# Reshaping a nanobody against ribosomal protein L7

The target is 50S ribosomal protein L7 from Lactobacillus, possibly a single domain of it.

Target sequence: MHNRKKIINFLGLIQRAGKIVSGTDLVVSSIKTGKVKLVIIASDLSKATRQEIEALAQKKGLPIIDEFSELEISQAIGKTRKVLAVSDLGFSKAIQKKLNEGV

The binder is a 119-residue nanobody, numbered sequentially rather than by an antibody scheme.

Starting sequence: QVKLQESGGGLVQPGESLTLSCAVSVRYGLIETMGWYRQAPGKQREMVASISDDGNTKYLDSVKGRFTVSRDNTKNTVKLQMNSLKPEDTAIYYCNAKVFYNLKDIDYWGQGTQVTVSS

Folding the sequences together gives this model.
């Protein structure tokens, strides 16, 4: 709970640093090319889209976060989005560490 | 599970070139660095070249200008182009990958490929 705000704020920082890829199609293509270091899918994403992205991420061994709603994700990056990817290894490691500190 | 498979070693004459290749298969985790180490008879294993996820490279001083490391993040392959080979470069060359998984960095190693430069 208390780490949700920290992670949402951190996503905003990552977006301003130019290290967020957003939108389903662009995220899918970025996973395939090896640019993605973390996948974030909205907790309220449709079943079909969720399954497609999970399969791709799992094939690549990528971490997935699905704890945040579309509203929370959209507020974090300032765009209406259901699917994000972090393209920076350092930021990916930092998010994973922040999640482990919480809840 | 991480698996590394080297190829491209062999016997060459001084001044010739070889390309080593390593395919890295990762089931879980993020590959942070890939690279090449070598071990000559009677010597300790030493780093030859490494390349980070974002393309930053490091080289052993004695190979700078002769060896070039590169990686393909789509295929998870790392290559070592070895030009102007010398007898002193004779060694077993090992592929290395550092992988981040479960909040830990772990080094993984290939089985090695022999490079012999005749004197």
């Amino acid at each position: 709970m208390h780490n949700r705000k920290k992670i949402i704020n951190f996503l905003g920082l990552i977006q301003r640093a130019g290290k967020i890829v957003s939108g389903t199609d662009l995220v899918v293509s970025s996973i395939k090319t090896g640019k993605v270091k973390l996948v974030i899918i909205a907790s309220d994403l449709s079943k079909a889209t969720r399954q497609e992205i999970e399969a791709l991420a799992q094939k690549k061994g990528l971490p997935i976060i699905d704890e945040f709603s579309e509203l929370e994700i959209s507020q974090a990056i300032g765009k209406t989005r259901k699917v994000l990817a972090v393209s920076d290894l350092g930021f990916s490691k930092a998010i994973q560490k922040k999640l482990n500190e919480g809840v | 599970q991480v698996k590394l498979q080297e190829s491209g070693g062999g016997l060459v004459q001084p001044g010739e070139s070889l390309t080593l290749s390593c395919a890295v298969s990762v089931r879980y985790g993020l590959i942070e660095t890939m690279g090449w180490y070598r071990q000559a008879p009677g010597k300790q294993r030493e780093m030859v070249a490494s390349i980070s996820d974002d393309g930053n490279t490091k080289y052993l001083d004695s190979v700078k200008g002769r060896f070039t490391v590169s990686r393909d993040n789509t295929k998870n392959t790392v290559k070592l182009q070895m030009n102007s080979l010398k007898p002193e470069d004779t060694a077993i060359y090992y592929c290395n990958a550092k992988v981040f998984y479960n909040l830990k960095d772990i080094d993984y190693w290939g089985q090695g490929t022999q490079v012999t430069v005749s004197s």

The site on the target spans a loop carrying Gly61 and Pro63, a strand bearing Lys37, and helical residues including Leu89, Lys93, Gln96, Lys97 and Asn100.

All structures and outcomes here are computed predictions, and none comes from an assay. Each trial makes one or more swaps in the reference, the best binder so far.

## Gly29Asn, Leu30Tyr, Asp105Arg

Do these swaps enhance predicted affinity over the starting design?

Result: No, it is greatly diminished, with no reliable pose. In the reference, CDR1's Gly29 hydrogen-bonds backbone to backbone with target Gly61, and Leu30 rests on target Lys37, Pro63 and Leu89. CDR3's Asp105 forms a salt bridge with target Lys93, which arginine would probably repel.

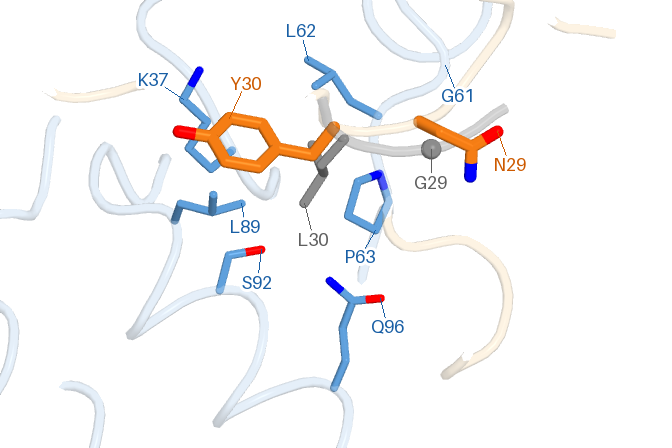
Leu30Tyr and Gly29Asn overlaid on the earlier pose near target Lys37, Gly61 and Pro63, with old side chains gray, new ones orange and target residues blue. Only one of the repeated predictions is pictured each time, with dashes for its possible hydrogen bonds; the text goes by what most predictions agree on, which may be fewer bonds.

## Leu30Phe, Glu32Leu, Leu103Asn

Does this set raise, lower or preserve modelled binding?

Result: It lowers it sharply, and the pose becomes uncertain. CDR1's Glu32 gives up the charge that pairs with target Lys93, while CDR3's Leu103, which lies against target Gln96, Lys97 and Asn100, turns polar. Either could matter, as could the bulkier ring at 30.

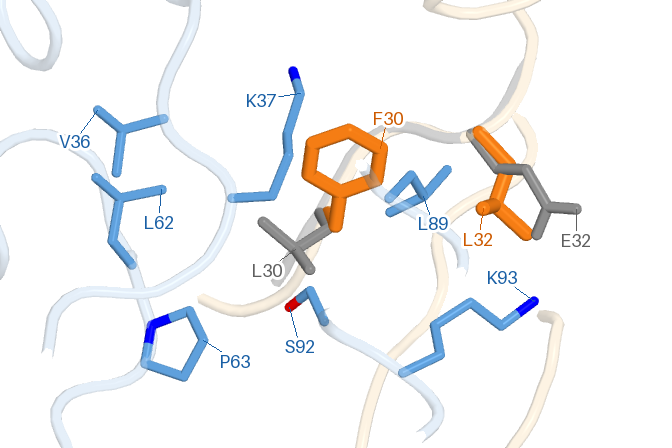
Leu30Phe and Glu32Leu overlaid on the earlier pose near target Pro63, Leu89 and Lys93.

## Leu30Ser, Glu32Tyr, Phe100Gln

Is this variant expected to stick better?

Result: No, far worse, and it finds no convincing placement. The acid at 32 goes again, along with the nonpolar side chains of Leu30 and of CDR3's Phe100, which leans on target Lys93. Their separate costs are unknown.

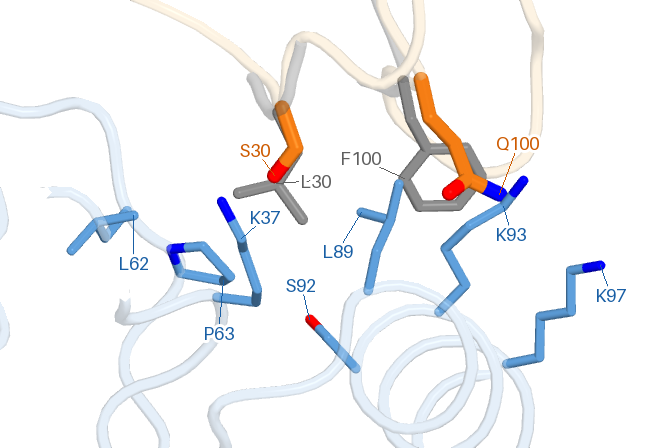
Leu30Ser and Phe100Gln overlaid on the earlier pose near target Pro63, Leu89 and Lys93.

## Tyr28Asn

Does this CDR1 swap enhance computed affinity?

Result: Yes, and the variant becomes the reference. Both side chains leave position 28 only grazing target Gly61, although binder Glu32 now also packs against target Lys93. The smaller residue may let the loop settle differently.

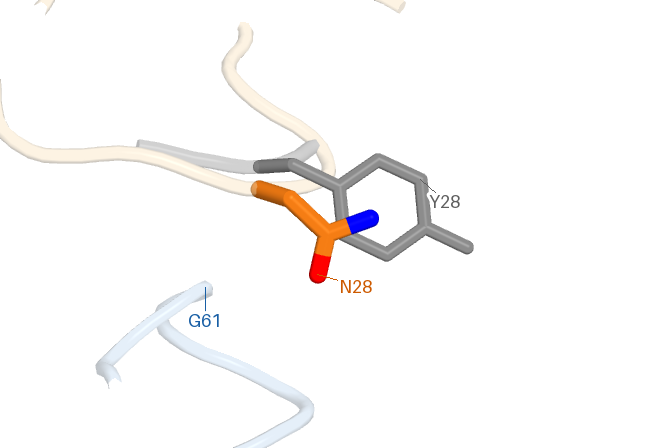
Tyr28Asn beside target Gly61.

## Leu103Ala

Is predicted binding raised, lowered or preserved by this CDR3 swap?

Result: It is lowered. Leucine covers target Gln96, Lys97 and Asn100, whereas alanine merely brushes Asn100. Lost packing is the likely cost in this setting.

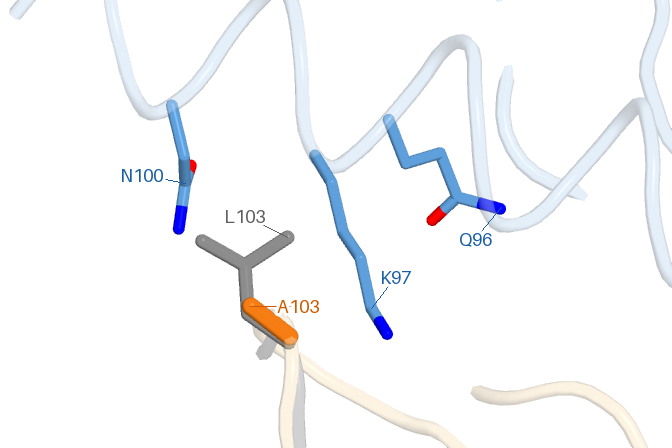
Leu103Ala beside target Gln96, Lys97 and Asn100.

## Gly29Ala, Glu32Asp, Leu103Ala

Would you expect this combination to hold the target better?

Result: Yes, predicted binding improves, and all three swaps carry forward. Ala29 keeps the backbone bond to target Gly61, and binder Asn28 gains one. The shorter Asp32 retains its salt bridge with target Lys93 but stops packing against it. Ala103 now sits against target Lys97 and Asn100, so its value apparently depends on the accompanying swaps.

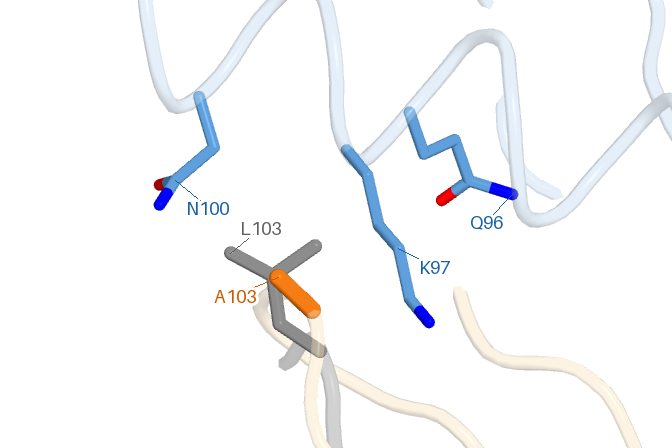
Leu103Ala, in the combined variant, beside target Gln96, Lys97 and Asn100.

## Arg27Tyr, Asn28Thr, Ala29Val

Do these CDR1 swaps enhance modelled affinity?

Result: No, it falls steeply. Position 27 still skims target Gly61, but 28 and 29 lose their backbone bonds to it, and framework Thr74 loses one to target Lys60. Threonine and valine branch close to the backbone and may distort the loop.

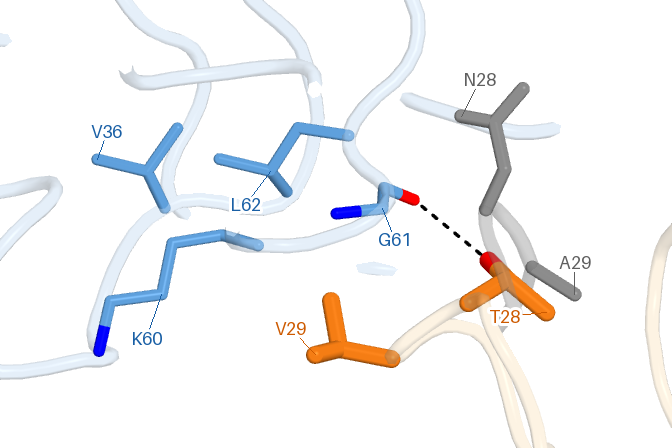
Asn28Thr and Ala29Val near target Lys60 and Gly61, with the old binder overlaid on the new pose.

## Val99Ile

Does this CDR3 swap raise, lower or preserve computed binding?

Result: It preserves it, and the reference stands. Neither residue makes lasting contact with the target. Binder Leu30 gains packing on target Lys93, without evident benefit.

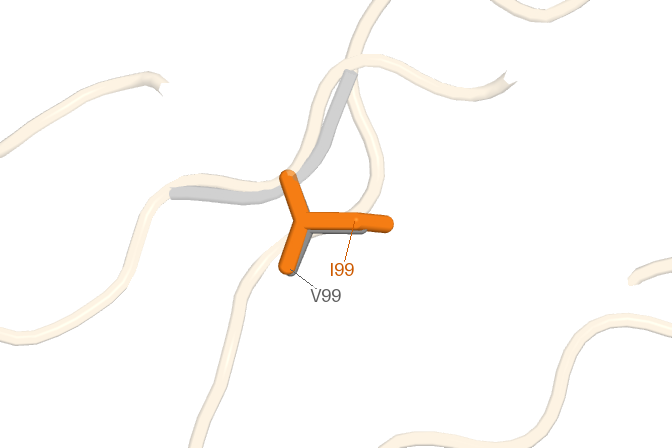
Val99Ile, with no target residue near enough to draw.

## Val26Lys, Ile31Tyr, Phe100Asn

Should this variant stick better, by prediction?

Result: No, much worse, with no dependable pose. In the reference, CDR1's Val26 and Ile31 lightly touch target Gly61 and Leu89, respectively, while Phe100 spans target Lys93, Gln96 and Lys97. Losing that ring is a plausible, though not isolated, cause.

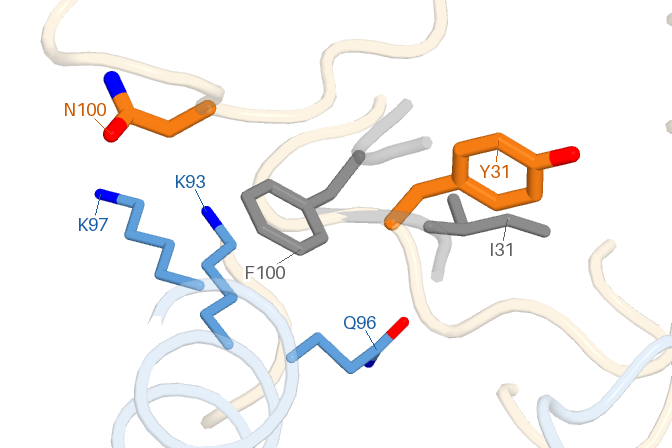
Phe100Asn and Ile31Tyr overlaid on the earlier pose near target Lys93, Gln96 and Lys97.

## Ala29Gly, Asp54Gly, Asp105Glu

Does this set enhance predicted affinity?

Result: No, it is greatly diminished. Glu105 keeps the salt bridge with target Lys93, and CDR2's position 54 has no stable contact either way. Gly29, however, loses the bond to target Gly61, and binder Ala103 slips off target Asn100. Glycine made that bond in the starting design, so its flexibility may matter only in this altered loop.

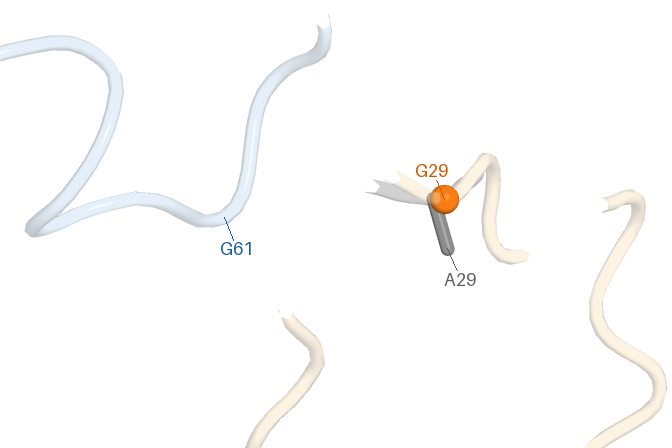
Ala29Gly beside target Gly61.

## Asn56Ser

Is modelled binding raised, lowered or preserved by this CDR2 swap?

Result: It is preserved, and the swap is not kept. Neither small polar residue engages the target steadily.

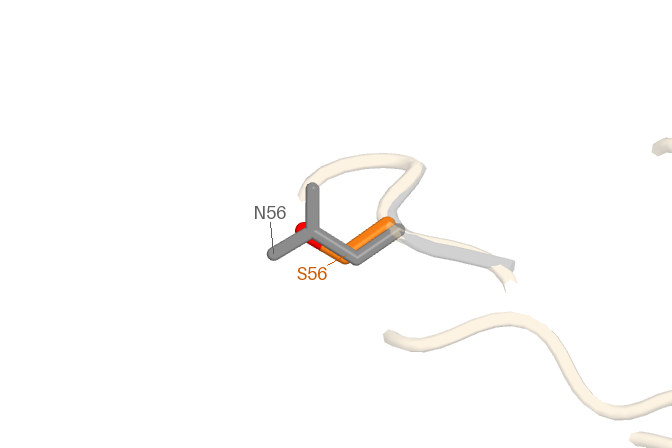
Asn56Ser, with no target residue within drawing range.

## Ala29Gly, Asp54Gly, Phe100Tyr

Is this combination expected to grip better?

Result: No, far worse. Positions 28 and 29 both lose their bonds to target Gly61, while 54 stays out of contact. Tyr100 keeps target Lys93 but releases Gln96 and Lys97, and binder Ala103 leaves target Asn100. Both CDR1 and CDR3 appear to loosen.

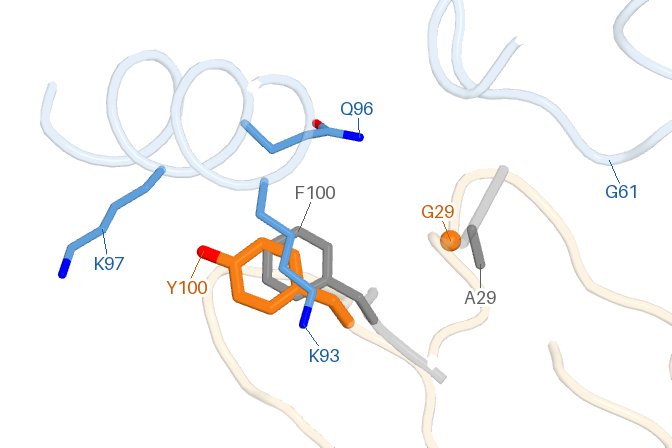
Phe100Tyr and Ala29Gly near target Gly61, Lys93, Gln96 and Lys97.

## Asp53Tyr

Does this CDR2 swap enhance computed affinity?

Result: No, it drops greatly. Asp53 rests on target Leu89, whereas tyrosine packs against target Lys37 and hydrogen-bonds to it and to the Gly34 backbone. These new contacts do not explain the drop. The lost charge may, since Asp53 pairs with Lys37 in the starting design.

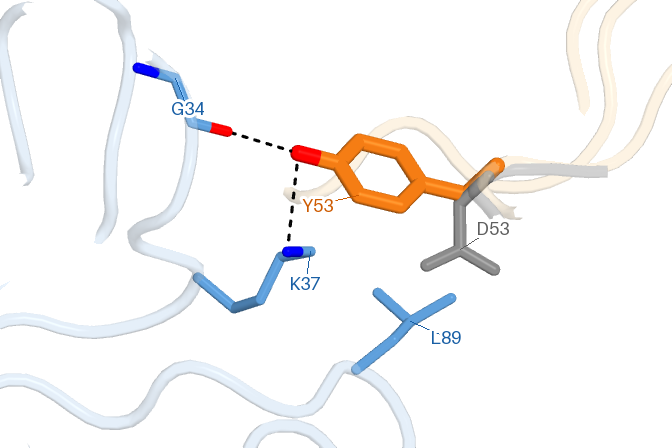
Asp53Tyr beside target Gly34, Lys37 and Leu89.

## Arg27Thr, Asn28Met, Asp32Leu

Do these CDR1 swaps raise, lower or preserve predicted binding?

Result: They lower it. The binder adopts another pose, in which none of the three holds the target. Asn28's bond to target Gly61 and Asp32's contacts with target Leu89 and Lys93 disappear, suggesting they help orient the binder.

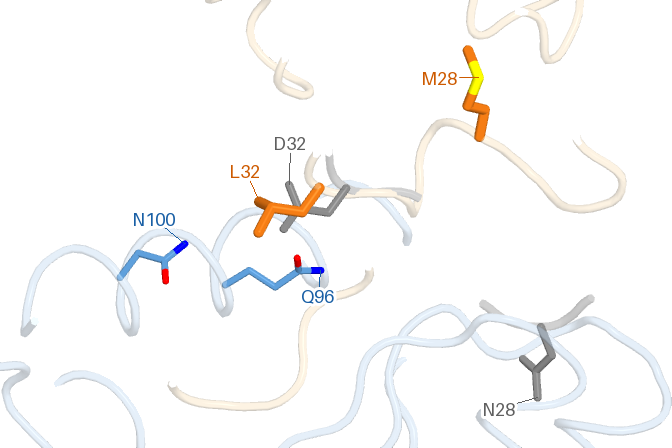
Asn28Met and Asp32Leu with target Gln96 and Asn100, the old binder overlaid on the new pose.

## Asp32Trp, Phe100Tyr, Ala103Asp

Would this variant stick better in the model?

Result: No, far worse, with no trustworthy pose. A bulky ring replaces the acid facing target Lys93, position 100 gains a hydroxyl, and a charge enters where Ala103 packs against target Lys97 and Asn100. Any of these could contribute.

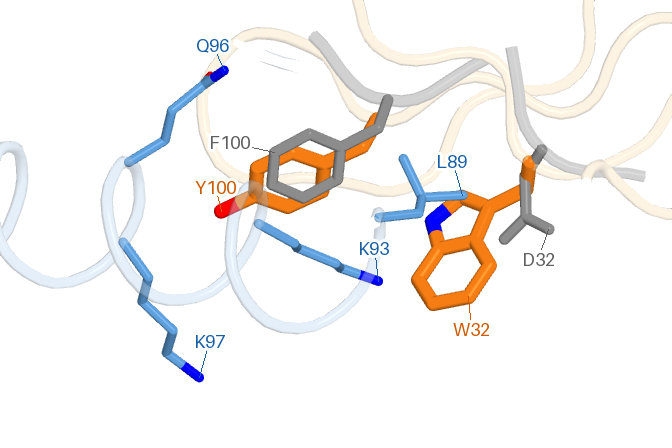
Phe100Tyr and Asp32Trp near target Leu89, Lys93, Gln96 and Lys97.

## Ala29Arg, Leu30Gln, Asp105Lys

Does this set enhance modelled affinity?

Result: No, it is greatly diminished, and the placement is unresolved. The swaps bring positive charge toward a lysine-rich surface, remove Asp105's pairing with target Lys93 and make position 30 polar. Repulsion and lost packing are both plausible.

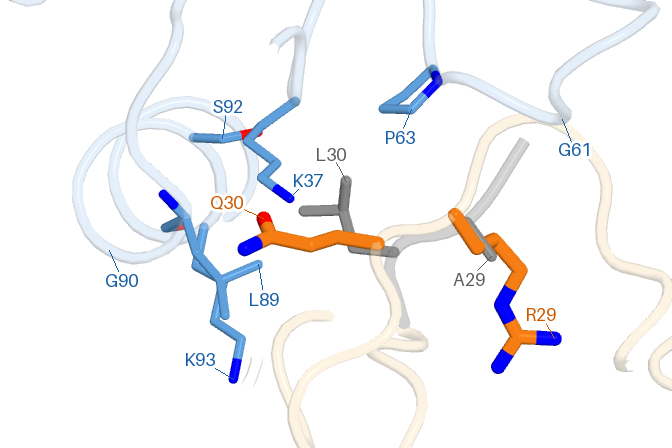
Leu30Gln and Ala29Arg overlaid on the earlier pose near target Lys37, Gly61 and Pro63.

## Arg27His, Leu30Ile, Asp54Gly

Is computed binding raised, lowered or preserved here?

Result: It is raised, and this becomes the reference. His27, like arginine, grazes target Gly61, and 54 remains out of contact. Ile30 keeps target Lys37, Pro63 and Ser92, but both it and binder Asp53 lose Leu89. The contacts leave the gain unexplained, though shedding arginine's charge might help.

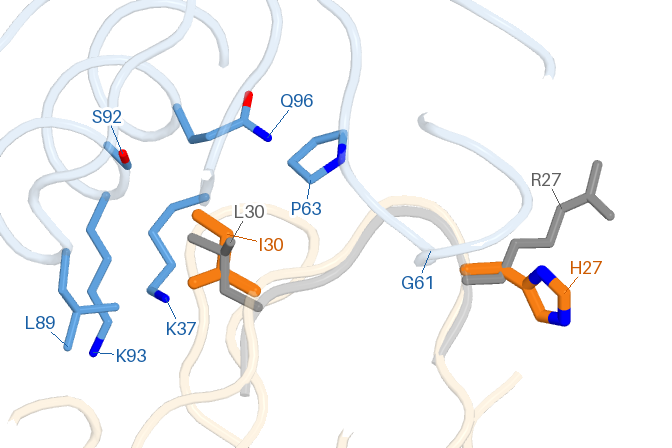
Leu30Ile and Arg27His near target Lys37, Gly61, Pro63 and Ser92.

## Val26Ile, His27Gly, Phe100Lys

Is this variant predicted to stick better?

Result: No, much worse, without a credible pose. Val26, now nestled against target Gly61, grows, and its neighbour loses its side chain. Lysine at 100 would face target Lys93 and Lys97, probably trading packing for repulsion.

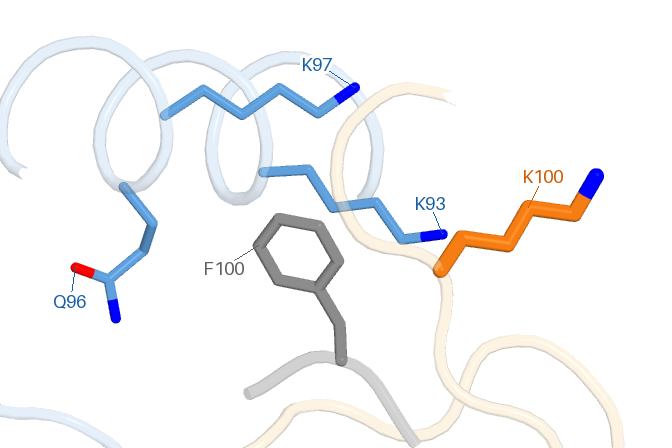
Phe100Lys overlaid on the earlier pose near target Lys93, Gln96 and Lys97.

## Asp105Trp

Does this CDR3 swap enhance predicted affinity?

Result: No, it is greatly diminished, and no reliable pose remains. Tryptophan cannot form aspartate's salt bridge with target Lys93. This lone swap points to a need for the acid, although added bulk may also hurt.

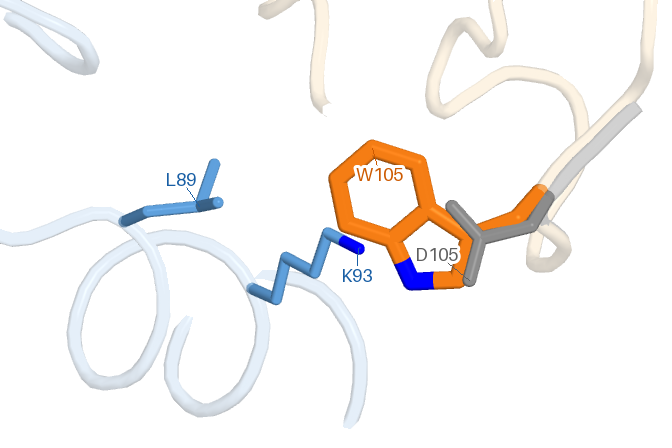
Asp105Trp overlaid on the earlier pose near target Leu89 and Lys93.

## What the predictions favor

The best design carries Arg27His, Tyr28Asn, Gly29Ala, Leu30Ile, Glu32Asp, Asp54Gly and Leu103Ala. It is predicted to bind far better than the start, with a confidently modelled interface.

Final sequence: QVKLQESGGGLVQPGESLTLSCAVSVHNAIIDTMGWYRQAPGKQREMVASISDGGNTKYLDSVKGRFTVSRDNTKNTVKLQMNSLKPEDTAIYYCNAKVFYNAKDIDYWGQGTQVTVSS

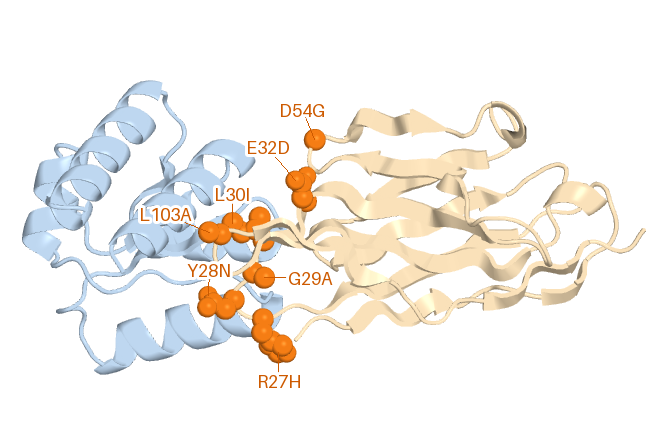
The final complex, with the target pale blue, the binder pale orange and side chains that differ from the start as orange spheres.

The predictions favor acids facing the target's lysines: binder Asp32 and Asp105 at Lys93, and Asp53 at Lys37. They favor compact Asn28 and Ala29, whose backbones bond to target Gly61, with Val26 alongside and framework Thr74 and Asn76 bonding to the backbone of target Lys60.

Nonpolar packing completes the interface: an aliphatic side chain at binder position 30 against target Lys37, Pro63 and Ser92, and phenylalanine at 100 across target Lys93, Gln96 and Lys97. Alanine at 103 is favored only together with the CDR1 swaps.

The predictions discourage aromatic rings in place of the acids at 53 and 105. Less certainly, since the evidence comes from combined swaps, they also discourage added positive charge, removing the acid at 32, polar residues at 30 or 100, and glycine or valine at 29 in the reshaped loop.